Interviewer: The target is an ASCH domain-containing protein from Alphaproteobacteria: MSASLIYDLAPIGSIVAWSDSTSRPPERHKKKLSAWKTRNSQGRLLRKHGERTTGSYVAKPDFTIHEGDIGSNGTIVIRVHRTFGIDSDLIFKVLERPPLGSVRIFDRAGEYAELVHLAENREAAEAWLKQHGYPNAVLEDVTADEIAAAVVNGRAA

The starting design is an 80-residue minibinder: QAAYFEVRITLDEGGRYVYVYVRSPDGTRRFQFPADEEQVPRAMRLLFRYLRDRGDPPPEAAVRFDERTLEEFVRRLARR

This is the structural model for those sequences.
């Protein structure tokens, strides 16, 4: 599916893959494999931004995916995110939607909110928040109505 | 066409995280790590190694930033 369809149809918290349809290099070609993963990888959808105006510039709609983390022997973790515009020429696929009964944790309310965690349930979400400093966090349940609406709106396979 | 490589460094609104944005033809990457003055040097070195290993940018468009200068800038930014 196109980037525009991901923006329109994929729920926040989905696992989304992107590809340029090229073959995966052999594992022994570490640099080639690493470069290939720039256009062929996956992650969790954290946010969508609509069209917006900054001065005279109009930014196209986009979405941001948490691709993964970089660390060194357990001391530093860098969260790596990718942002794609709806005009991206990559091919996308929804690998997994957020399960019914899971809870989205956003860092704040409103249009600039980002998903910081997807918890199995409310109890897990509350426990997670005790361990993390998000004083303005907003919780949002994944409900049966949300899932039913996605089916009716012609979910792309 | 010639690839480009642009780096922008900022704090999040609450000053808790450093964001490093790297823009390329394949889209934008955002690297996020705690705004902790003591940890910033290692985080920046890991980030630059990650970018080099990915082959970004192409050789003729390689970033000519002094990594030490960028690291010190981020360290001062995290101090606040």
């Amino acid at each position: 599916m196109s980037a525009s369809l991901i923006y329109d149809l994929a729920p926040i918290g989905s696992i989304v893959a992107w590809s340029d349809s090229t073959s995966r290099p052999p594992e022994r070609h570490k640099k080639k494999l690493s470069a290939w993963k720039t256009r062929n990888s996956q992650g969790r959808l954290l946010r969508k931004h609509g069209e917006r105006t900054t001065g005279s510039y109009v930014a196209k709609p986009d979405f941001t995916i948490h691709e993964g983390d970089i660390g060194s022997n357990g001391t530093i973790v860098i969260r790596v995110h990718r942002t794609f515009g709806i005009d991206s020429d990559l091919i996308f696929k929804v690998l997994e939607r957020p399960p019914l009964g899971s809870v989205r944790i956003f860092d704040r309310a409103g249009e600039y909110a980002e998903l910081v965690h997807l918890a199995e349930n409310r109890e897990a979400a509350e426990a997670w928040l005790k361990q993390h400093g998000y004083p303005n966090a907003v919780l949002e349940d994944v409900t049966a109505d949300e899932i039913a609406a996605a089916v009716v709106n012609g979910r792309a396979a | 066409q010639a690839a480009y490589f642009e780096v922008r460094i900022t704090l999040d609104e609450g000053g808790r995280y450093v964001y490093v944005y790297v823009r390329s033809p394949d889209g934008t990457r955002r690297f996020q790590f705690p705004a902790d003055e003591e940890q910033v040097p290692r985080a920046m070195r890991l980030l630059f190694r990650y970018l080099r290993d990915r082959g970004d940018p192409p050789p003729e468009a390689a970033v000519r930033f002094d990594e030490r200068t960028l690291e010190e800038f981020v360290r001062r930014l995290a101090r606040r």

How does it sit?

Designer: Its third strand pairs with the target strand carrying R79, H81 and T83. Binder F31, F33 and the first helix cover a hydrophobic patch of target I70, I76, I78 and V80. Every structure and outcome here is an in silico prediction, not a measurement. Each trial is compared with the parent, the best design so far.

Interviewer: What does R54->I do?

Designer: R54, on the binder's first helix, touches target S34 and K37 and forms a salt bridge with E67. Predicted binding is essentially unchanged, so the parent stays. Isoleucine contacts target S34 and T38, suggesting the bridge is dispensable.

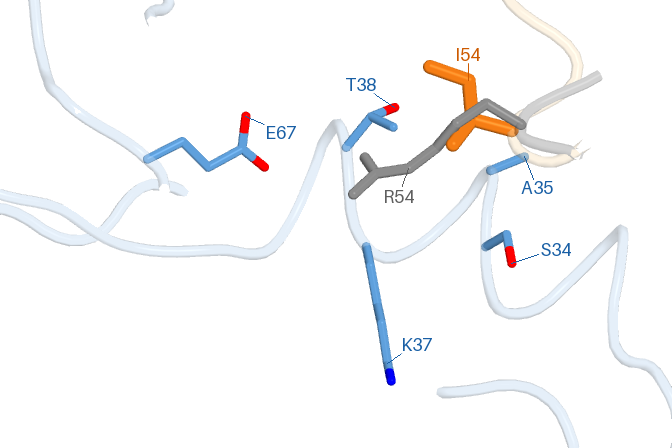
R54->I near target S34, T38 and E67, with the old side chain gray, the new one orange and target residues blue. Dashes in these pictures mark polar contacts in a single prediction; the text goes by what most predictions agree on, which may be fewer bonds.

Interviewer: And T28->Y with Q32->W?

Designer: These strand residues make backbone hydrogen bonds with target T83 and R79 respectively, and Q32 also lies against R79. Predicted affinity falls sharply. Both bonds survive and the rings touch target T83, R79 and H81, but binder R30 loses a backbone bond to H81. Bulk may disturb the pairing, though this trial cannot separate the mutations.

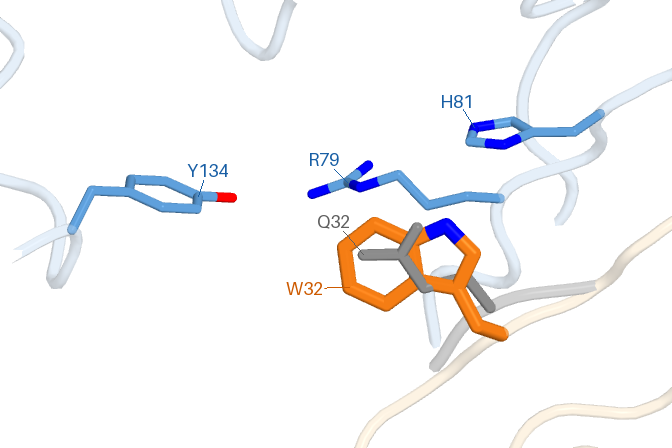
Q32->W beside target R79 and H81.

Interviewer: What about P25->R with R29->Y?

Designer: Loop residue P25 has no steady contact. Strand residue R29 hydrogen-bonds to target T38 and sits against R82. The pair outperforms in silico and becomes the parent. R25 makes no steady contact either, while Y29 rests on target R82. Removing repulsion between arginines plausibly helps, but neither mutation is tested alone.

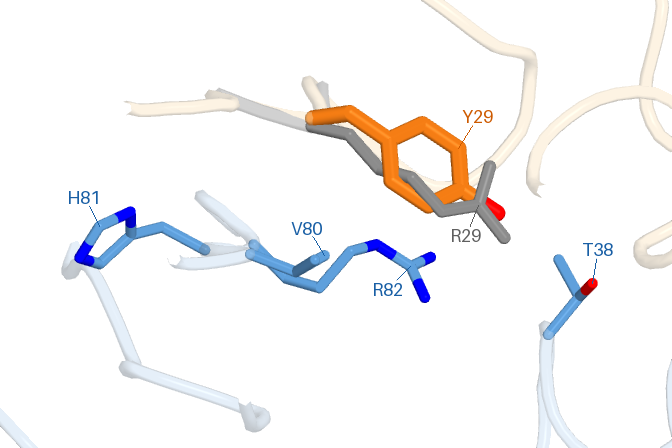
R29->Y near target T38, V80 and R82.

Interviewer: And Q32->W by itself?

Designer: Q32 now lies against both target R79 and H81. The variant underperforms badly in silico. Tryptophan keeps R79 but loses H81, and binder R30 again loses a backbone bond. This ring is harmful on its own, perhaps because it fits poorly beside the paired strands.

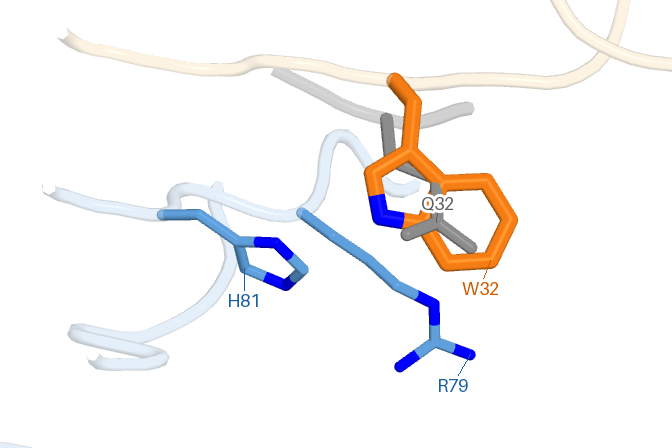
Q32->W with target R79 and H81.

Interviewer: How does R54->N fare?

Designer: In this parent, R54 touches target K37 and T38, bridges to E67 and sits near the like-charged R82. Predicted affinity holds level, and the parent remains. Asparagine only contacts T38; losing attraction and repulsion together may even out.

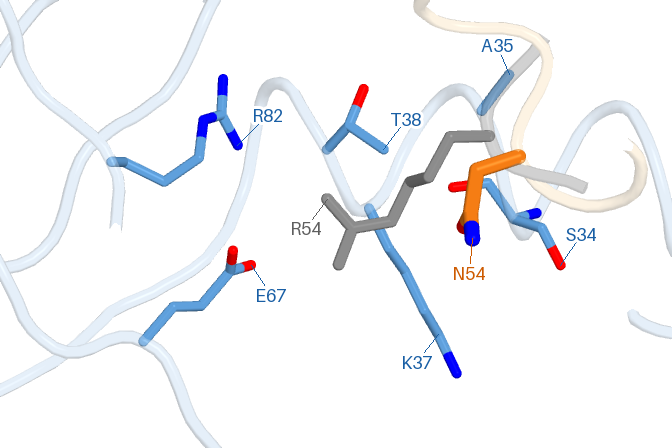
R54->N near target T38, E67 and R82.

Interviewer: What happens with R30->S and A43->L?

Designer: R30 pairs with target H81 through the backbone, lies against it, and forms a salt bridge with E114, though target R47 is close. A43, on the helix, touches target I78. Predicted binding is weaker. Leucine reaches both I76 and I78, while serine retains only backbone pairing. The lost arginine contacts may matter, as may crowding by leucine.

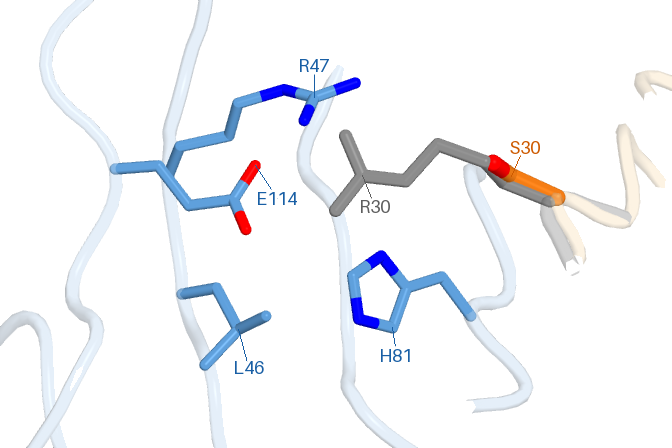
R30->S near target R47, H81 and E114.

Interviewer: And R16->K with Y29->H?

Designer: Loop residue R16 hydrogen-bonds to the backbone of target G133 and touches Y134; Y29 rests on R82. This pair underperforms in silico. The G133 and R82 contacts persist, but Y134 is lost. The smaller side chains may cover the target less well.

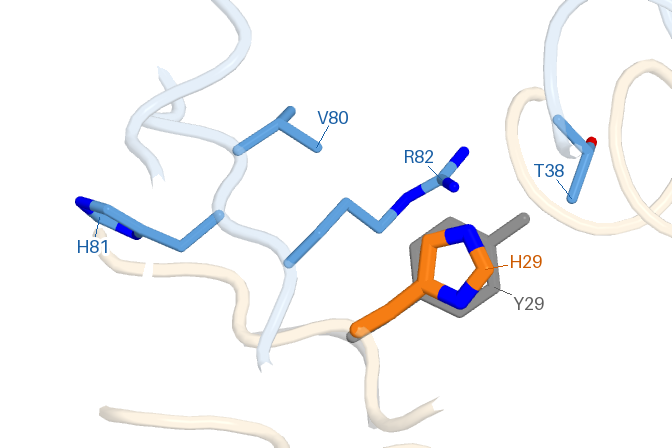
Y29->H beside target V80 and R82.

Interviewer: What of E13->P with Q32->E?

Designer: E13, in a loop, forms a salt bridge with target R108, and Q32 lies against R79 and H81. Predicted binding is about the same, so neither is kept. Proline gives up the bridge, while glutamate keeps glutamine's contacts. Both could be neutral, or their effects could cancel.

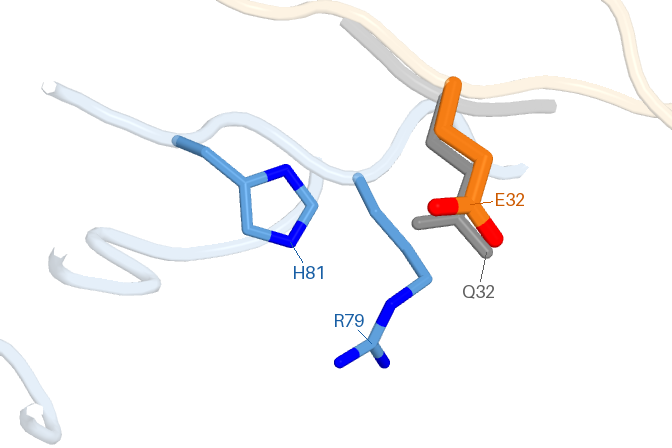
Q32->E next to target R79 and H81.

Interviewer: And Q39->R?

Designer: Binder Q39, on the helix, only grazes target I76. Predicted affinity hardly moves, leaving the parent in place. Arginine rests more fully against I76, apparently to little benefit.

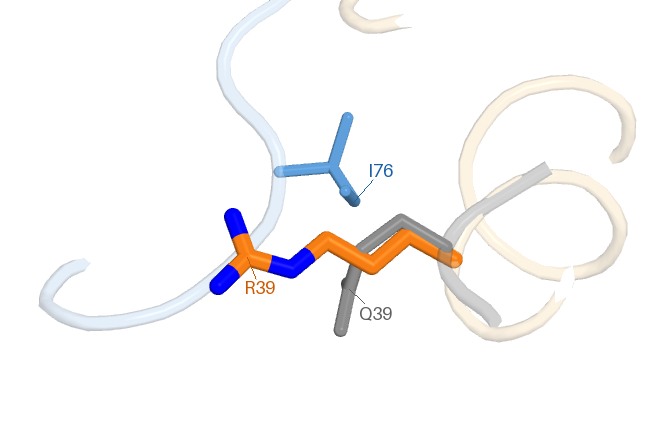
Q39->R beside target I76.

Interviewer: How about R30->M with L47->W?

Designer: R30 holds target H81 and E114, while binder L47, on the helix, just brushes I70 and I78. Predicted binding is far weaker. Methionine still lies against H81 but cannot form the salt bridge, and tryptophan merely skims I78. Lost charge or added bulk could be responsible.

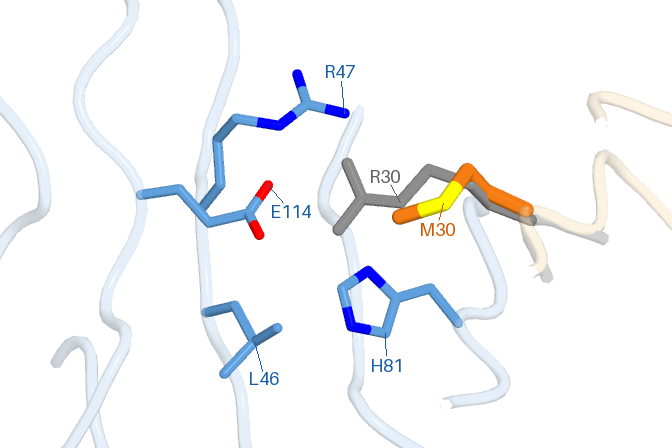
R30->M near target H81 and E114.

Interviewer: And D26->M with R30->F?

Designer: Loop residue D26 forms a salt bridge with target R39, as R30 does with E114. Predicted affinity drops steeply. The model cannot place this binder reliably, so there are no new contacts to read. Removing both charged partners is a plausible cause.

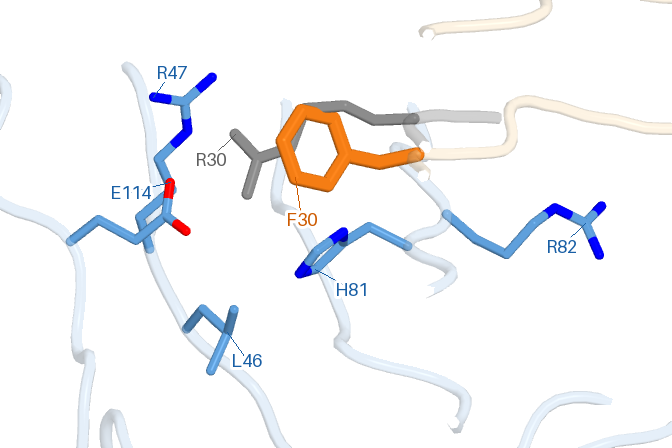
R30->F laid onto the parent's pose, near target H81 and E114.

Interviewer: What does R30->H do alone?

Designer: It replaces the arginine spanning target H81 and E114. The variant heavily underperforms in silico. Histidine keeps strand pairing and contact with H81, but the E114 bridge goes, as do the binder's loop links to target R108 and G133. This isolates position 30, which seems to need arginine's reach and positive charge.

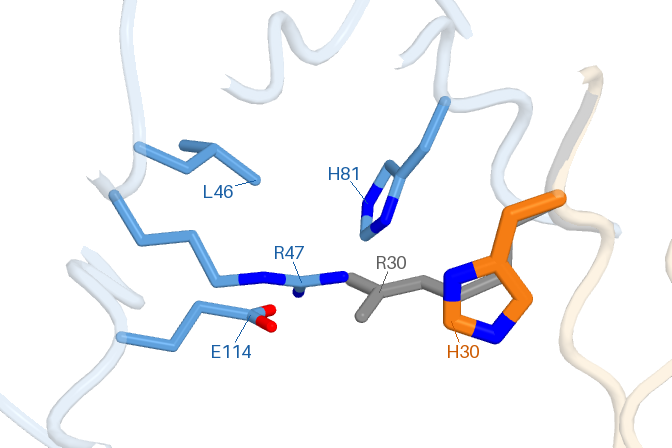
R30->H near target H81 and E114.

Interviewer: And F31->M with R54->H?

Designer: F31, on the strand, covers target I78 and V80, while R54 meets K37, T38 and E67. Predicted binding is much weaker. Methionine touches the same residues as phenylalanine, and histidine contacts target S34 and T38 without the bridge. Since position 54 tolerates other substitutions, losing the F31 ring is the likelier cause, though unproven.

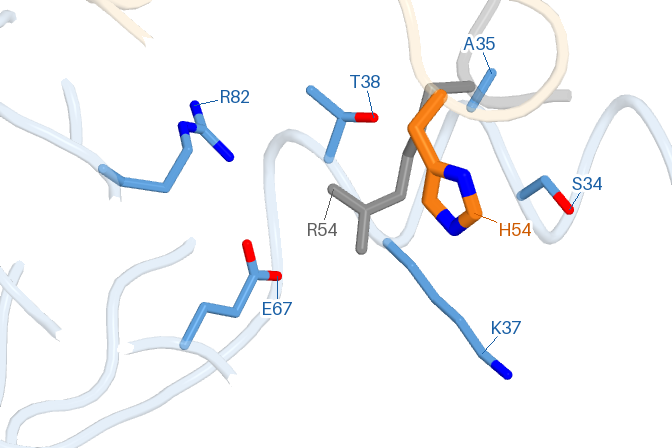
R54->H near target S34, T38 and E67.

Interviewer: What about R30->F with R42->F?

Designer: R30 engages target H81 and E114; R42, on the helix, leans on I76. Predicted affinity falls a long way, and no reliable bound arrangement emerges. That fits the other R30 replacements, leaving the effect of R42->F unknown.

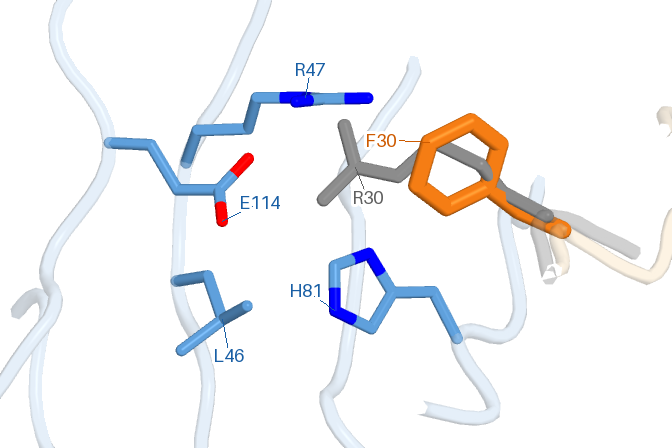
R30->F with target R47, H81 and E114.

Interviewer: And Q32->E on its own?

Designer: Q32 pairs with the backbone of target R79 and lies against R79 and H81. Predicted affinity rises, making this the new parent. Glutamate keeps those contacts and adds a salt bridge with R79, which apparently outweighs having target E114 nearby. In hindsight, E13->P may have masked this gain.

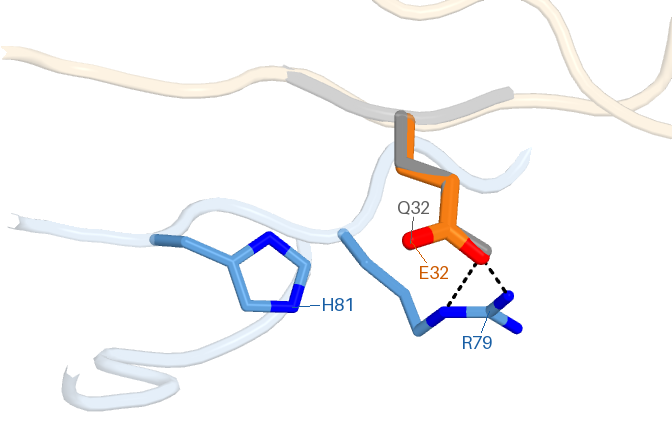
Q32->E beside target R79 and H81.

Interviewer: How does A43->V go?

Designer: A43 now touches target I76. With valine, predicted binding is weaker. It reaches I78 too, but binder E32 loses contact with target H81. As with leucine, a larger side chain may nudge the binder out of position.

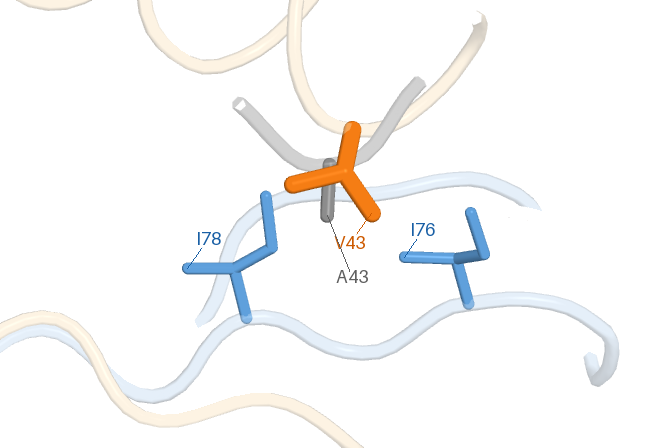
A43->V against target I76 and I78.

Interviewer: And E13->P with L46->E?

Designer: E13 bridges to target R108, and binder L46, on the helix, sits against target S72 and I78. The combination underperforms in silico. Proline makes no steady contact, glutamate only skims the hydrophobic patch, and binder E32 loses its bridge to R79. A charge probably suits that patch poorly, but proline may contribute.

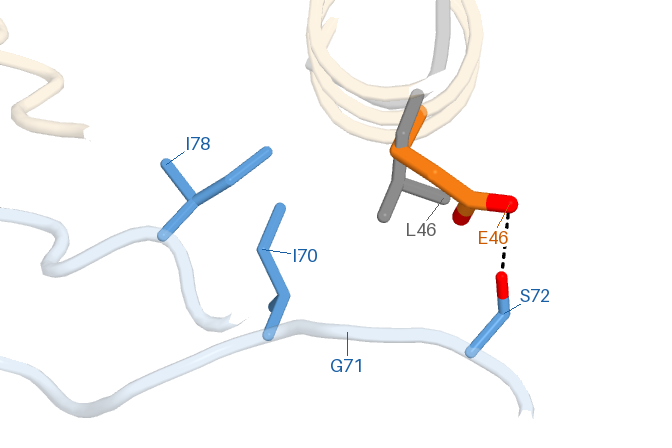
L46->E near target I70, S72 and I78.

Interviewer: What about R16->V with F33->V?

Designer: R16 bonds to the backbone of target G133, and strand residue F33 covers I78. Predicted affinity falls markedly. V16 has no steady contact; V33 still touches I78, but binder L46 no longer does. The lost hydrogen bond or thinner hydrophobic cover could explain it.

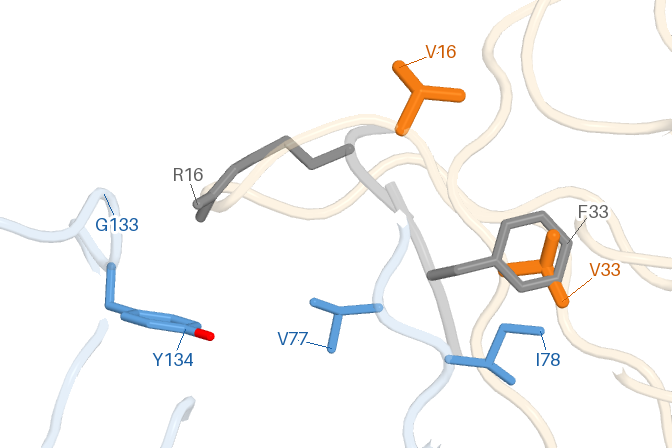
F33->V and R16->V with target I78, G133 and Y134.

Interviewer: Which design comes out best?

Designer: The one carrying P25->R, R29->Y and Q32->E, which outperforms the start in silico: QAAYFEVRITLDEGGRYVYVYVRSRDGTYRFEFPADEEQVPRAMRLLFRYLRDRGDPPPEAAVRFDERTLEEFVRRLARR

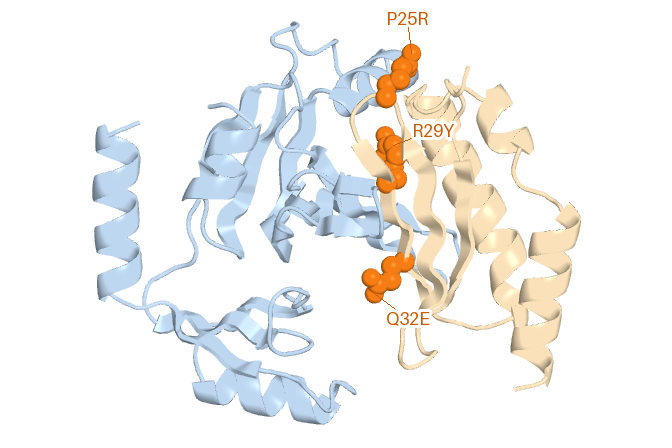
The final complex, with the target pale blue, the binder pale orange and side chains differing from the start as orange spheres.

Interviewer: So what does this target want from a binder?

Designer: The predictions favor a strand paired along target R79, H81 and T83, with matching charges: arginine at binder position 30 for target E114, and glutamate at 32 for target R79. Single mutations support both.

On less direct evidence, they favor binder Y29 against target R82, with F31, F33 and L46 over the hydrophobic patch around target I78. Binder E13, R16 and D26 seem worth keeping for target R108, G133 and R39. Binder positions 39 and 54 tolerate some change. Avoid replacing R30, putting tryptophan at 32 or enlarging A43, and be wary of charge at 46.